Nanobody replacements against an HDIG-domain protein

An arginine stands out from one helix of the target, offering a positive charge beside a stretch of leucines and tyrosines. The target is a putative nucleotidyltransferase with an HDIG domain from Orenia marismortui, possibly just one domain of the protein, and the binder is a nanobody.

Target sequence: MLVSQNLEEGLKKRFCTDVSNFDFFLYLLNKIQSSDQALYQHSLNVYNYSLLIGVNLELSRKRLKELAYAALFHDIGKLDIPKQILNEASKLSTKEYQIIKEHPIRASKFLNESNNLKKVETIILQHHECYDGSGYPYGVSKEDILLDARILAIADSFDAMTTDRCYKKGLGVVEAILELESYAGSQFDPDLVKLFIGILKEYYDL

Starting nanobody: QVQLVESGGGLVQVGGSLRLSCVVSGSTLIFLSSGWYRQAPGKRREMVADILGGSIIDYAGSVKGRFTISRDNAKKTSYLQMNNVKPEDTGVYYCRLLFLSEYWGQGTQVTVSS

Folding the sequences together gives this model.
Amino acid sequence: MLVSQNLEEGLKKRFCTDVSNFDFFLYLLNKIQSSDQALYQHSLNVYNYSLLIGVNLELSRKRLKELAYAALFHDIGKLDIPKQILNEASKLSTKEYQIIKEHPIRASKFLNESNNLKKVETIILQHHECYDGSGYPYGVSKEDILLDARILAIADSFDAMTTDRCYKKGLGVVEAILELESYAGSQFDPDLVKLFIGILKEYYDL
Amino acid sequence: QVQLVESGGGLVQVGGSLRLSCVVSGSTLIFLSSGWYRQAPGKRREMVADILGGSIIDYAGSVKGRFTISRDNAKKTSYLQMNNVKPEDTGVYYCRLLFLSEYWGQGTQVTVSS
């Protein structure tokens, strides 16, 4: 029910340089899982998609560690948001939506206890920035957005598009690919979209 | 469907060598990682060796320096070279492939005898 031993063991072997920091990392993962199982599963999916992009970019072990942690914790700030707002089945009010948009900033409440997580916090802060500058919280654009945040934006959106919800079925992979392509250059880094679509096409034999 | 088939297990003398193979069949695959796990009697399954992406390799401390993992992408095959085996290396060895999903083989038995 908690973090699986295989995930924990893999992360520890690949990315751990300090046992106490790794125990803190596991505590945060277990906190997400115990608080919101759907959020936990989403975080695992985004981690998997993000690392697939990262390994295909040949990122170093250090960079893959930062991306892995950012992907797993990108939505942790939602634990600081009332569940009534998060679980609303109908369309959110403008005020409720503004509260949800704070989750990248709220992540620091959970992550600020470790100096080794400052880069991860910055990546998470930016994961809703858009390549054309239309995103939030600050409206930074293009290469002013950290590479890892641009990766995370694609992975996050793809999981959101393809995951079934209790009131809505997710898109098929082909439909999700078309959606990613339609926002390449606006919401998403177009080079990263091209890379990710290539990965998906090889996996699904398209 | 993706399938993993291990081979190369069996009986080996202490100090000897054995090479395990894992052939991947199914549609075209791009790997996030591939690795070998083992389960000794009465123990939990543990990681033995893993390749992340193309070149990031990690080993369990108990096998470092004795075992070597490698991959031949053209043959869709992962290898575990086991040298200088010890009685504690006895167990069922599983290959694992991670891409978008986690895939496991059925396992191959390795028994180290004196």

All structures and outcomes here are computed, so every verdict comes from a prediction rather than an experiment. Residues are numbered sequentially along each chain, not by an antibody scheme. Each design is compared with the parent, the best design so far, which is initially the starting nanobody.

1. Q: What happens when the binder's Leu32, in CDR1, is changed to Ala? A: Predicted affinity falls. Leu32 rests against the target's Leu51, Leu52 and Val55, and with alanine the complex cannot be placed reliably. A lone methyl group is probably too short to cover this hydrophobic patch. The parent stays.

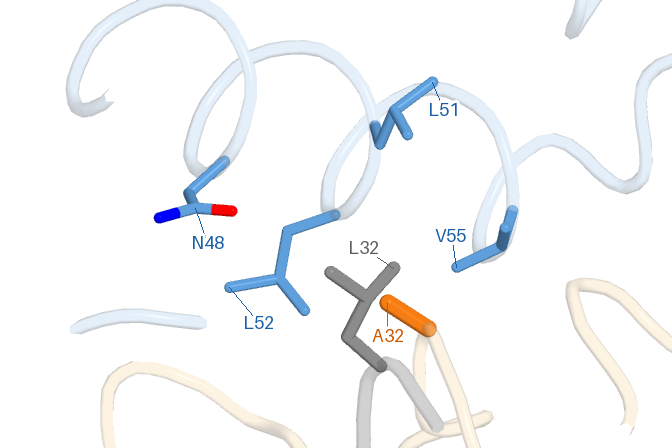
Leu32 to Ala near target Asn48, Leu51, Leu52 and Val55, with the old side chain gray, the new one orange and target residues blue. The close-ups each come from a single predicted structure, whose polar contacts are dashed; the text goes by what most predictions agree on, which may be fewer bonds.

2. Q: How does Phe31 to Pro, also in CDR1, fare? A: Computed binding goes down sharply. Phe31 has no consistent contact with the target, so lost contacts cannot explain why the proline design lacks a dependable pose. Proline restricts the backbone and may alter the loop's shape in this parent.

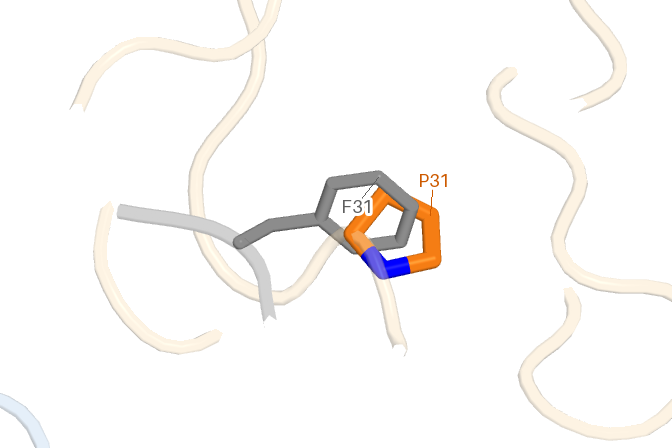
Phe31 to Pro, with no target residue near enough to draw.

3. Q: What does Ser33 to Thr do in CDR1? A: It is predicted to diminish binding. Ser33 hydrogen-bonds to the target's Arg14. Threonine keeps a hydroxyl, yet no trustworthy pose emerges, perhaps because its extra methyl crowds the site or turns the hydroxyl away. Serine remains.

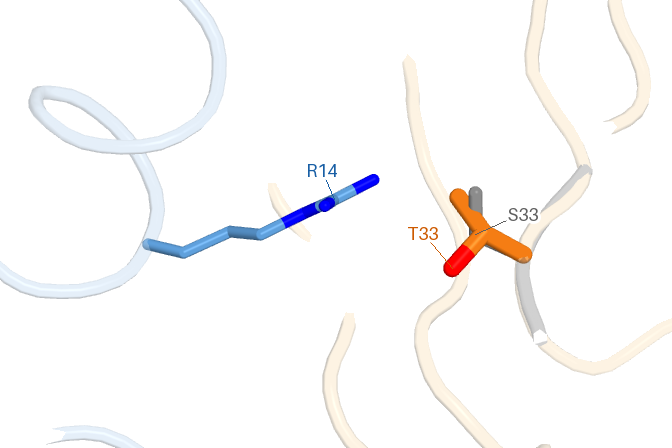
Ser33 to Thr beside target Arg14, overlaid on the parent's pose.

4. Q: What follows from Ile57 to Glu in CDR2? A: Predicted affinity decreases. Ile57 only grazes the target's Arg61. Glutamate might seem a natural partner for arginine, but the design has no settled pose to show such a pairing, and the faint original contact explains little.

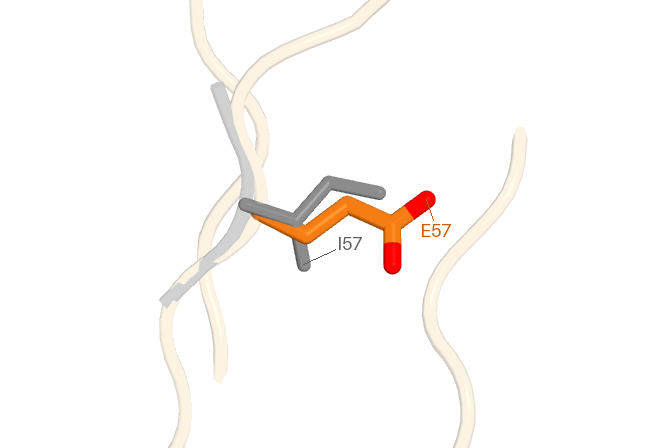
Ile57 to Glu, overlaid on the parent's pose, with no target residue in range.

5. Q: What about Ile30 to Gly in CDR1, with Gly54 to Asn and Asp58 to Asn in CDR2? A: The combination is expected to reduce affinity greatly, and its pose is uncertain. In the parent, Ile30 brushes the target's Asn56, Ile199 and Glu202, Gly54 has no regular partner, and Asp58 forms a salt bridge with the target's Arg61. Removing that charge could matter, as could changing loop flexibility by moving glycines, but the effects cannot be separated.

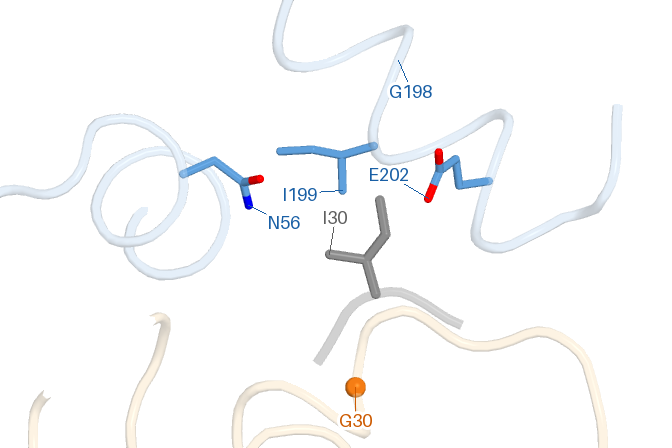
Ile30 to Gly with target Asn56, Gly198, Ile199 and Glu202, overlaid on the parent's pose.

6. Q: What comes of Phe31 to Pro in CDR1, Ile57 to Pro in CDR2 and Phe99 to Ile in CDR3? A: Predicted affinity rises sharply. Pro31 lightly touches the target's Leu52 and Val55, while Pro57 loses the faint contact with Arg61. Ile99 keeps phenylalanine's packing against target Leu52 and Tyr203 but not Ile199. These contacts hardly explain the gain, which may come from loops shaped to seat better. Pro31 alone did badly in design 2, so its effect appears to depend on the accompanying replacements. All three are carried into the new parent.

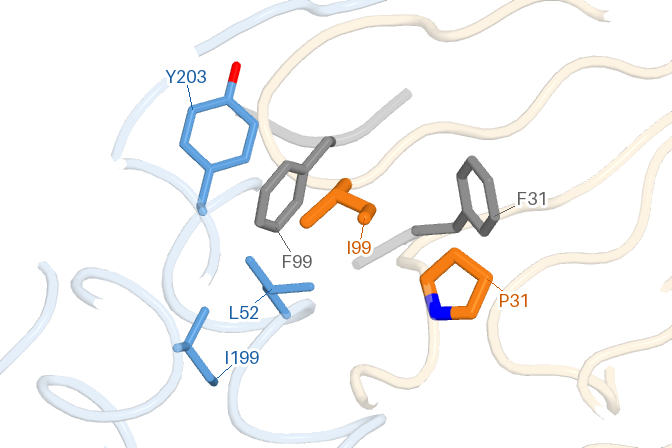
Phe99 to Ile and Phe31 to Pro, with target Leu52, Ile199 and Tyr203.

7. Q: How do Leu32 to Ile in CDR1, Tyr59 to Gly in CDR2 and Ser101 to Asp in CDR3 fare together? A: Computed binding goes down steeply. The pose shifts, and binder position 32 moves from the target's Asn48 and Leu51 to its Leu52 and Val55. Gly59 loses a light touch on target Lys13, and Asp101 trades serine's hydrogen bond with target Tyr203 for bonds to Ser4. Contacts appear elsewhere, including binder Tyr37 on target Asn6, but binder Ile30 loses its hold on target Val55 and Asn56. The new contacts seem a poor exchange, though no single replacement can be blamed.

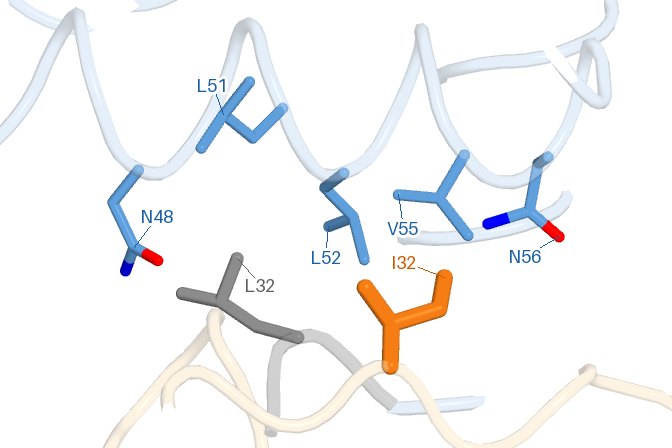
Leu32 to Ile among target Asn48, Leu51, Leu52, Val55 and Asn56.

8. Q: What if Pro31 to Phe restores the original CDR1 residue? A: Predicted affinity falls a long way, and the pose becomes unreliable. Pro31 only skims the target's Leu52 and Val55, so its value probably lies in loop shape. With design 2, this shows that proline is favored alongside Pro57 and Ile99, although it is disfavored without them. Pro31 stays.

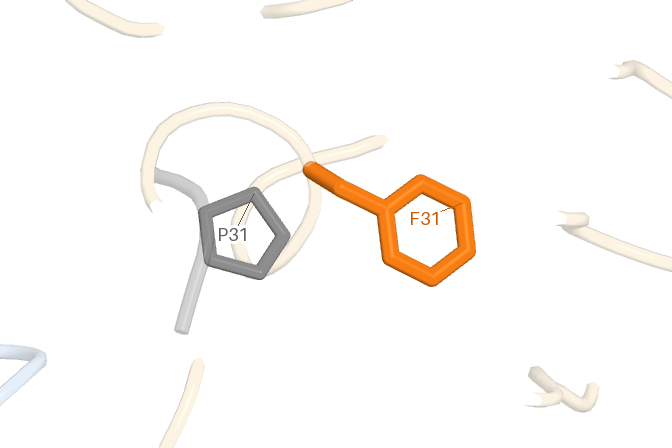
Pro31 to Phe, with no target residue close enough to show.

9. Q: What is the effect of Leu29 to Phe in CDR1, Asp58 to Glu in CDR2 and Leu100 to Arg in CDR3? A: They are predicted to diminish binding greatly, leaving no credible pose. In this parent, Leu29 lies against the target's Ile199 and Glu202, Asp58 makes a salt bridge with its Lys13, and Leu100 nestles among its Tyr49, Leu52 and Tyr203. Putting a charge into that last, hydrophobic setting is a plausible cause, but the bulkier ring or longer acid could also contribute.

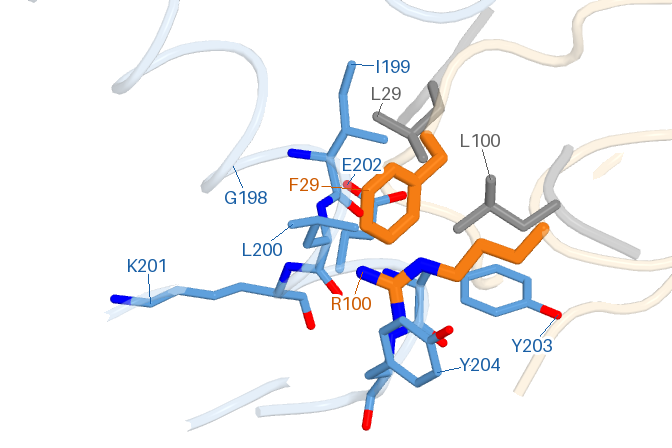
Leu100 to Arg and Leu29 to Phe beside target Gly198 through Tyr204, overlaid on the parent's pose.

10. Q: What does Leu100 to Asp do by itself in CDR3? A: Predicted affinity decreases drastically. Leucine's packing against the target's Tyr49, Leu52 and Tyr203 disappears, and the binder adopts another pose in which Asp100 merely brushes target Gln41. Burying a carboxylate is costly, which suggests that this spot needs a nonpolar side chain and fits design 9 too.

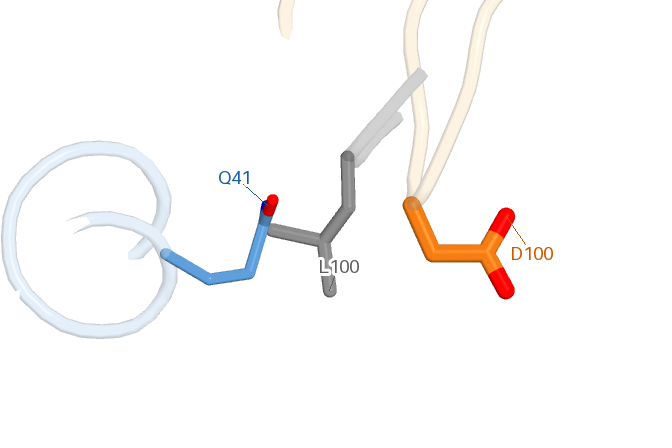
Leu100 to Asp near target Gln41, with the parent binder overlaid on the new pose.

11. Q: How does Tyr103 to Pro fare at the end of CDR3? A: It is expected to reduce affinity severely. Tyr103 leans on the target's Tyr203, whereas the proline design cannot be positioned with confidence. Losing the aromatic ring, distorting the backbone at the loop's base, or both may be responsible.

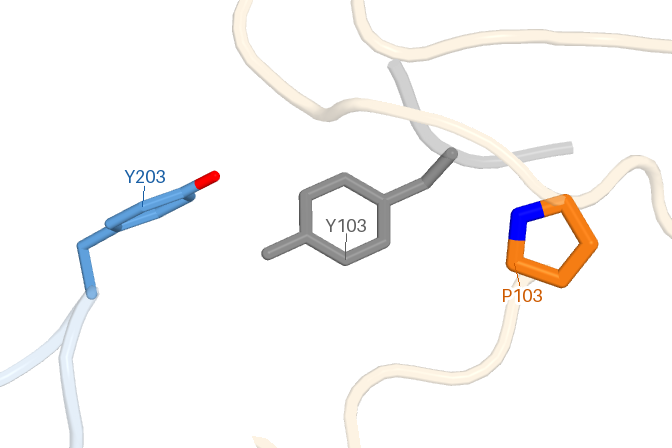
Tyr103 to Pro beside target Tyr203, overlaid on the parent's pose.

12. Q: What results from Asp50 to Tyr and Ile56 to Tyr in CDR2, plus Tyr103 to Glu in CDR3? A: Computed binding drops far below the parent's, with no dependable pose. Asp50 forms a salt bridge with the target's Arg14, Ile56 lies along its Arg14, Arg61 and Lys65, and Tyr103 meets its Tyr203. The design removes a complementary charge, adds bulk near the basic residues and swaps a ring for an acid. Any of these might account for the loss.

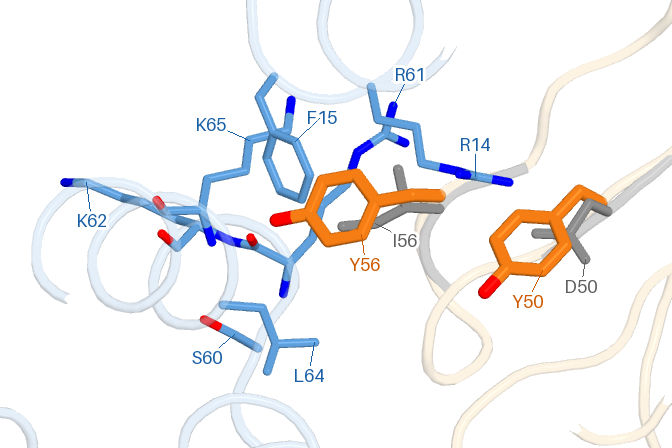
Ile56 to Tyr and Asp50 to Tyr near target Arg14, Phe15, Arg61, Leu64 and Lys65, overlaid on the parent's pose.

13. Q: What about Ser27 to Arg in CDR1, with Ser101 to Tyr and Tyr103 to Trp in CDR3? A: Predicted affinity falls heavily, and the binder's placement is uncertain. Ser27 hydrogen-bonds to the target's Glu202, while Ser101 bonds to its Tyr203 and Tyr103 rests on that same residue. Every replacement is larger, so crowding is a reasonable guess, without pointing to one position.

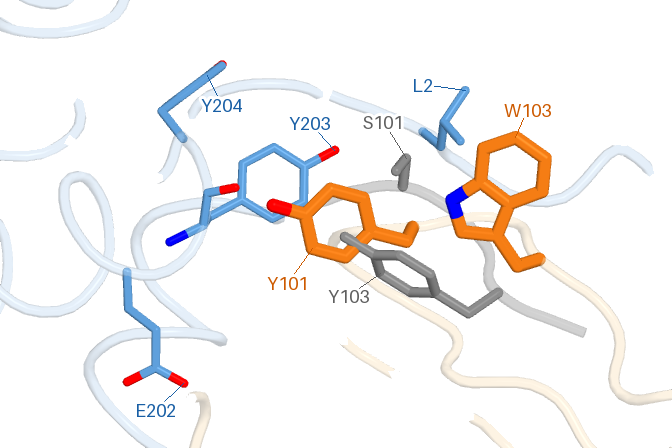
Ser101 to Tyr and Tyr103 to Trp near target Leu2, Glu202, Tyr203 and Tyr204, overlaid on the parent's pose.

14. Q: What does Leu32 to Ile do alone in CDR1? A: It is predicted to boost binding. Ile32 retains leucine's contacts with the target's Asn48 and Leu51 and also reaches its Leu52. Branching nearer the backbone seems to fit this patch better while keeping the bulk that alanine lacked. The loss in design 7 therefore probably comes from the other replacements or their combination with this one. This design becomes the parent.

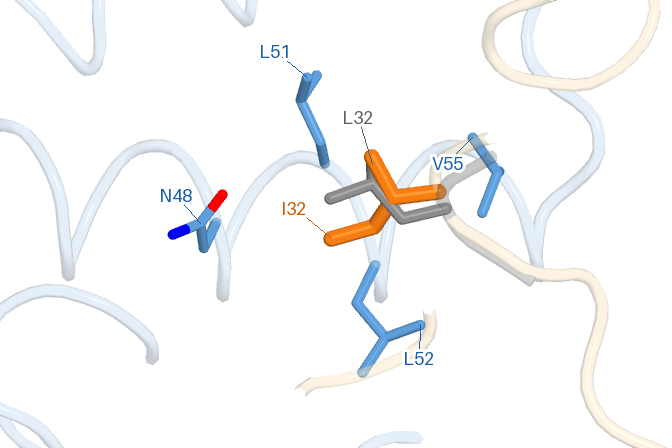
Leu32 to Ile with target Asn48, Leu51, Leu52 and Val55.

15. Q: How does Ser27 to Lys fare in CDR1? A: Predicted affinity decreases sharply. Lysine gives up the hydrogen bond to the target's Glu202 for one to the backbone of Tyr203 and a salt bridge with Asp205. The pose shifts, separating binder Ile30 from target Glu58, binder Leu52 from target Leu51, and binder Ile56 from target Arg14. The new charge pair apparently cannot repay that lost packing, so Ser27 stays.

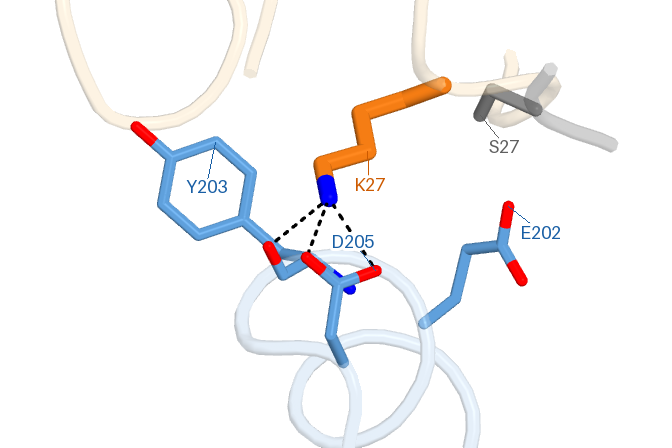
Ser27 to Lys with target Glu202, Tyr203 and Asp205.

16. Q: What follows from Ser27 to Asn in CDR1, Asp58 to Gln in CDR2 and Ile99 to Met in CDR3? A: Computed binding goes down greatly, and the binder sits in a different pose. Asn27 lacks serine's bond to the target's Glu202, and Met99 lacks isoleucine's packing on its Leu52 and Tyr203. Gln58 only grazes target Tyr204, whereas Asp58 lay against Lys13 and Arg14. Replacements that look mild thus undo contacts across the site, though their individual shares are unknown.

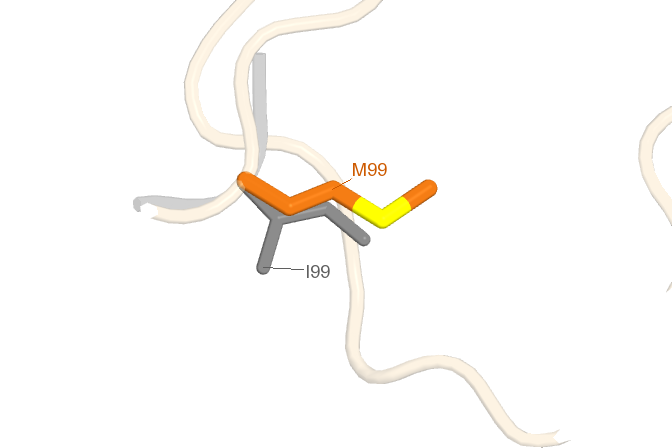
Ile99 to Met, with the parent binder overlaid on the new pose and no target residue in range.

17. Q: What does Ser55 to Thr do in CDR2? A: Predicted affinity is essentially unchanged. Ser55 lightly touches the target's Arg61 and Leu64, while Thr55 rests against Arg61 and hydrogen-bonds to it through the binder's backbone. The closer contact brings no clear benefit, perhaps because it lies at the interface's edge. The parent keeps serine.

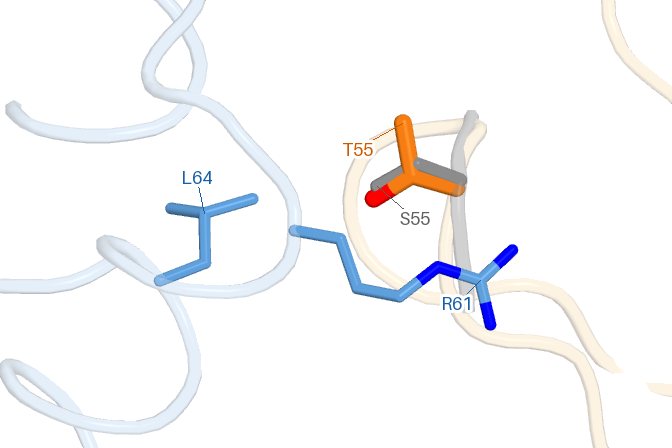
Ser55 to Thr with target Arg61 and Leu64.

The best overall is design 14, which carries Phe31 to Pro, Leu32 to Ile, Ile57 to Pro and Phe99 to Ile. Its predicted affinity is far above that of the starting nanobody, and its interface is modelled with confidence.

Final nanobody: QVQLVESGGGLVQVGGSLRLSCVVSGSTLIPISSGWYRQAPGKRREMVADILGGSIPDYAGSVKGRFTISRDNAKKTSYLQMNNVKPEDTGVYYCRLLILSEYWGQGTQVTVSS

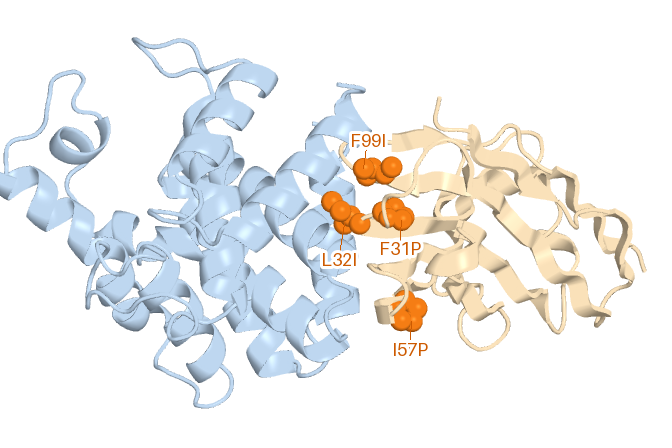
The whole final complex, with the target pale blue, the binder pale orange and side chains that differ from the start shown as orange spheres.

What this target wants, according to the predictions, is nonpolar packing flanked by compact polar groups. At the center, they favor binder Ile32 against target Asn48, Leu51 and Leu52, and binder Leu100 against target Tyr49, Leu52 and Tyr203. The binder's Ile99 joins this cluster, while its Leu29 and Ile30 extend the packing to target Ile199 and Val55 respectively. Pro31 is favored in the company of Pro57 and Ile99.

Around the target's Arg14, the favored design has an acid at binder position 50, hydrophobic Leu52 and Ile56, and Asp58 close by, although these are not tested singly. Serine is preferred to threonine at binder position 33 in the starting design. On the other flank, the small hydroxyl-bearing Ser27 and Thr28 bond to target Glu202, and Ser101 bonds to target Tyr203. Binder position 55 accepts serine or threonine.

The predictions disfavor shrinking binder position 32 to alanine, placing a charge at 100, putting lysine at 27 or proline at 103, and gaining new polar contacts at the expense of established packing.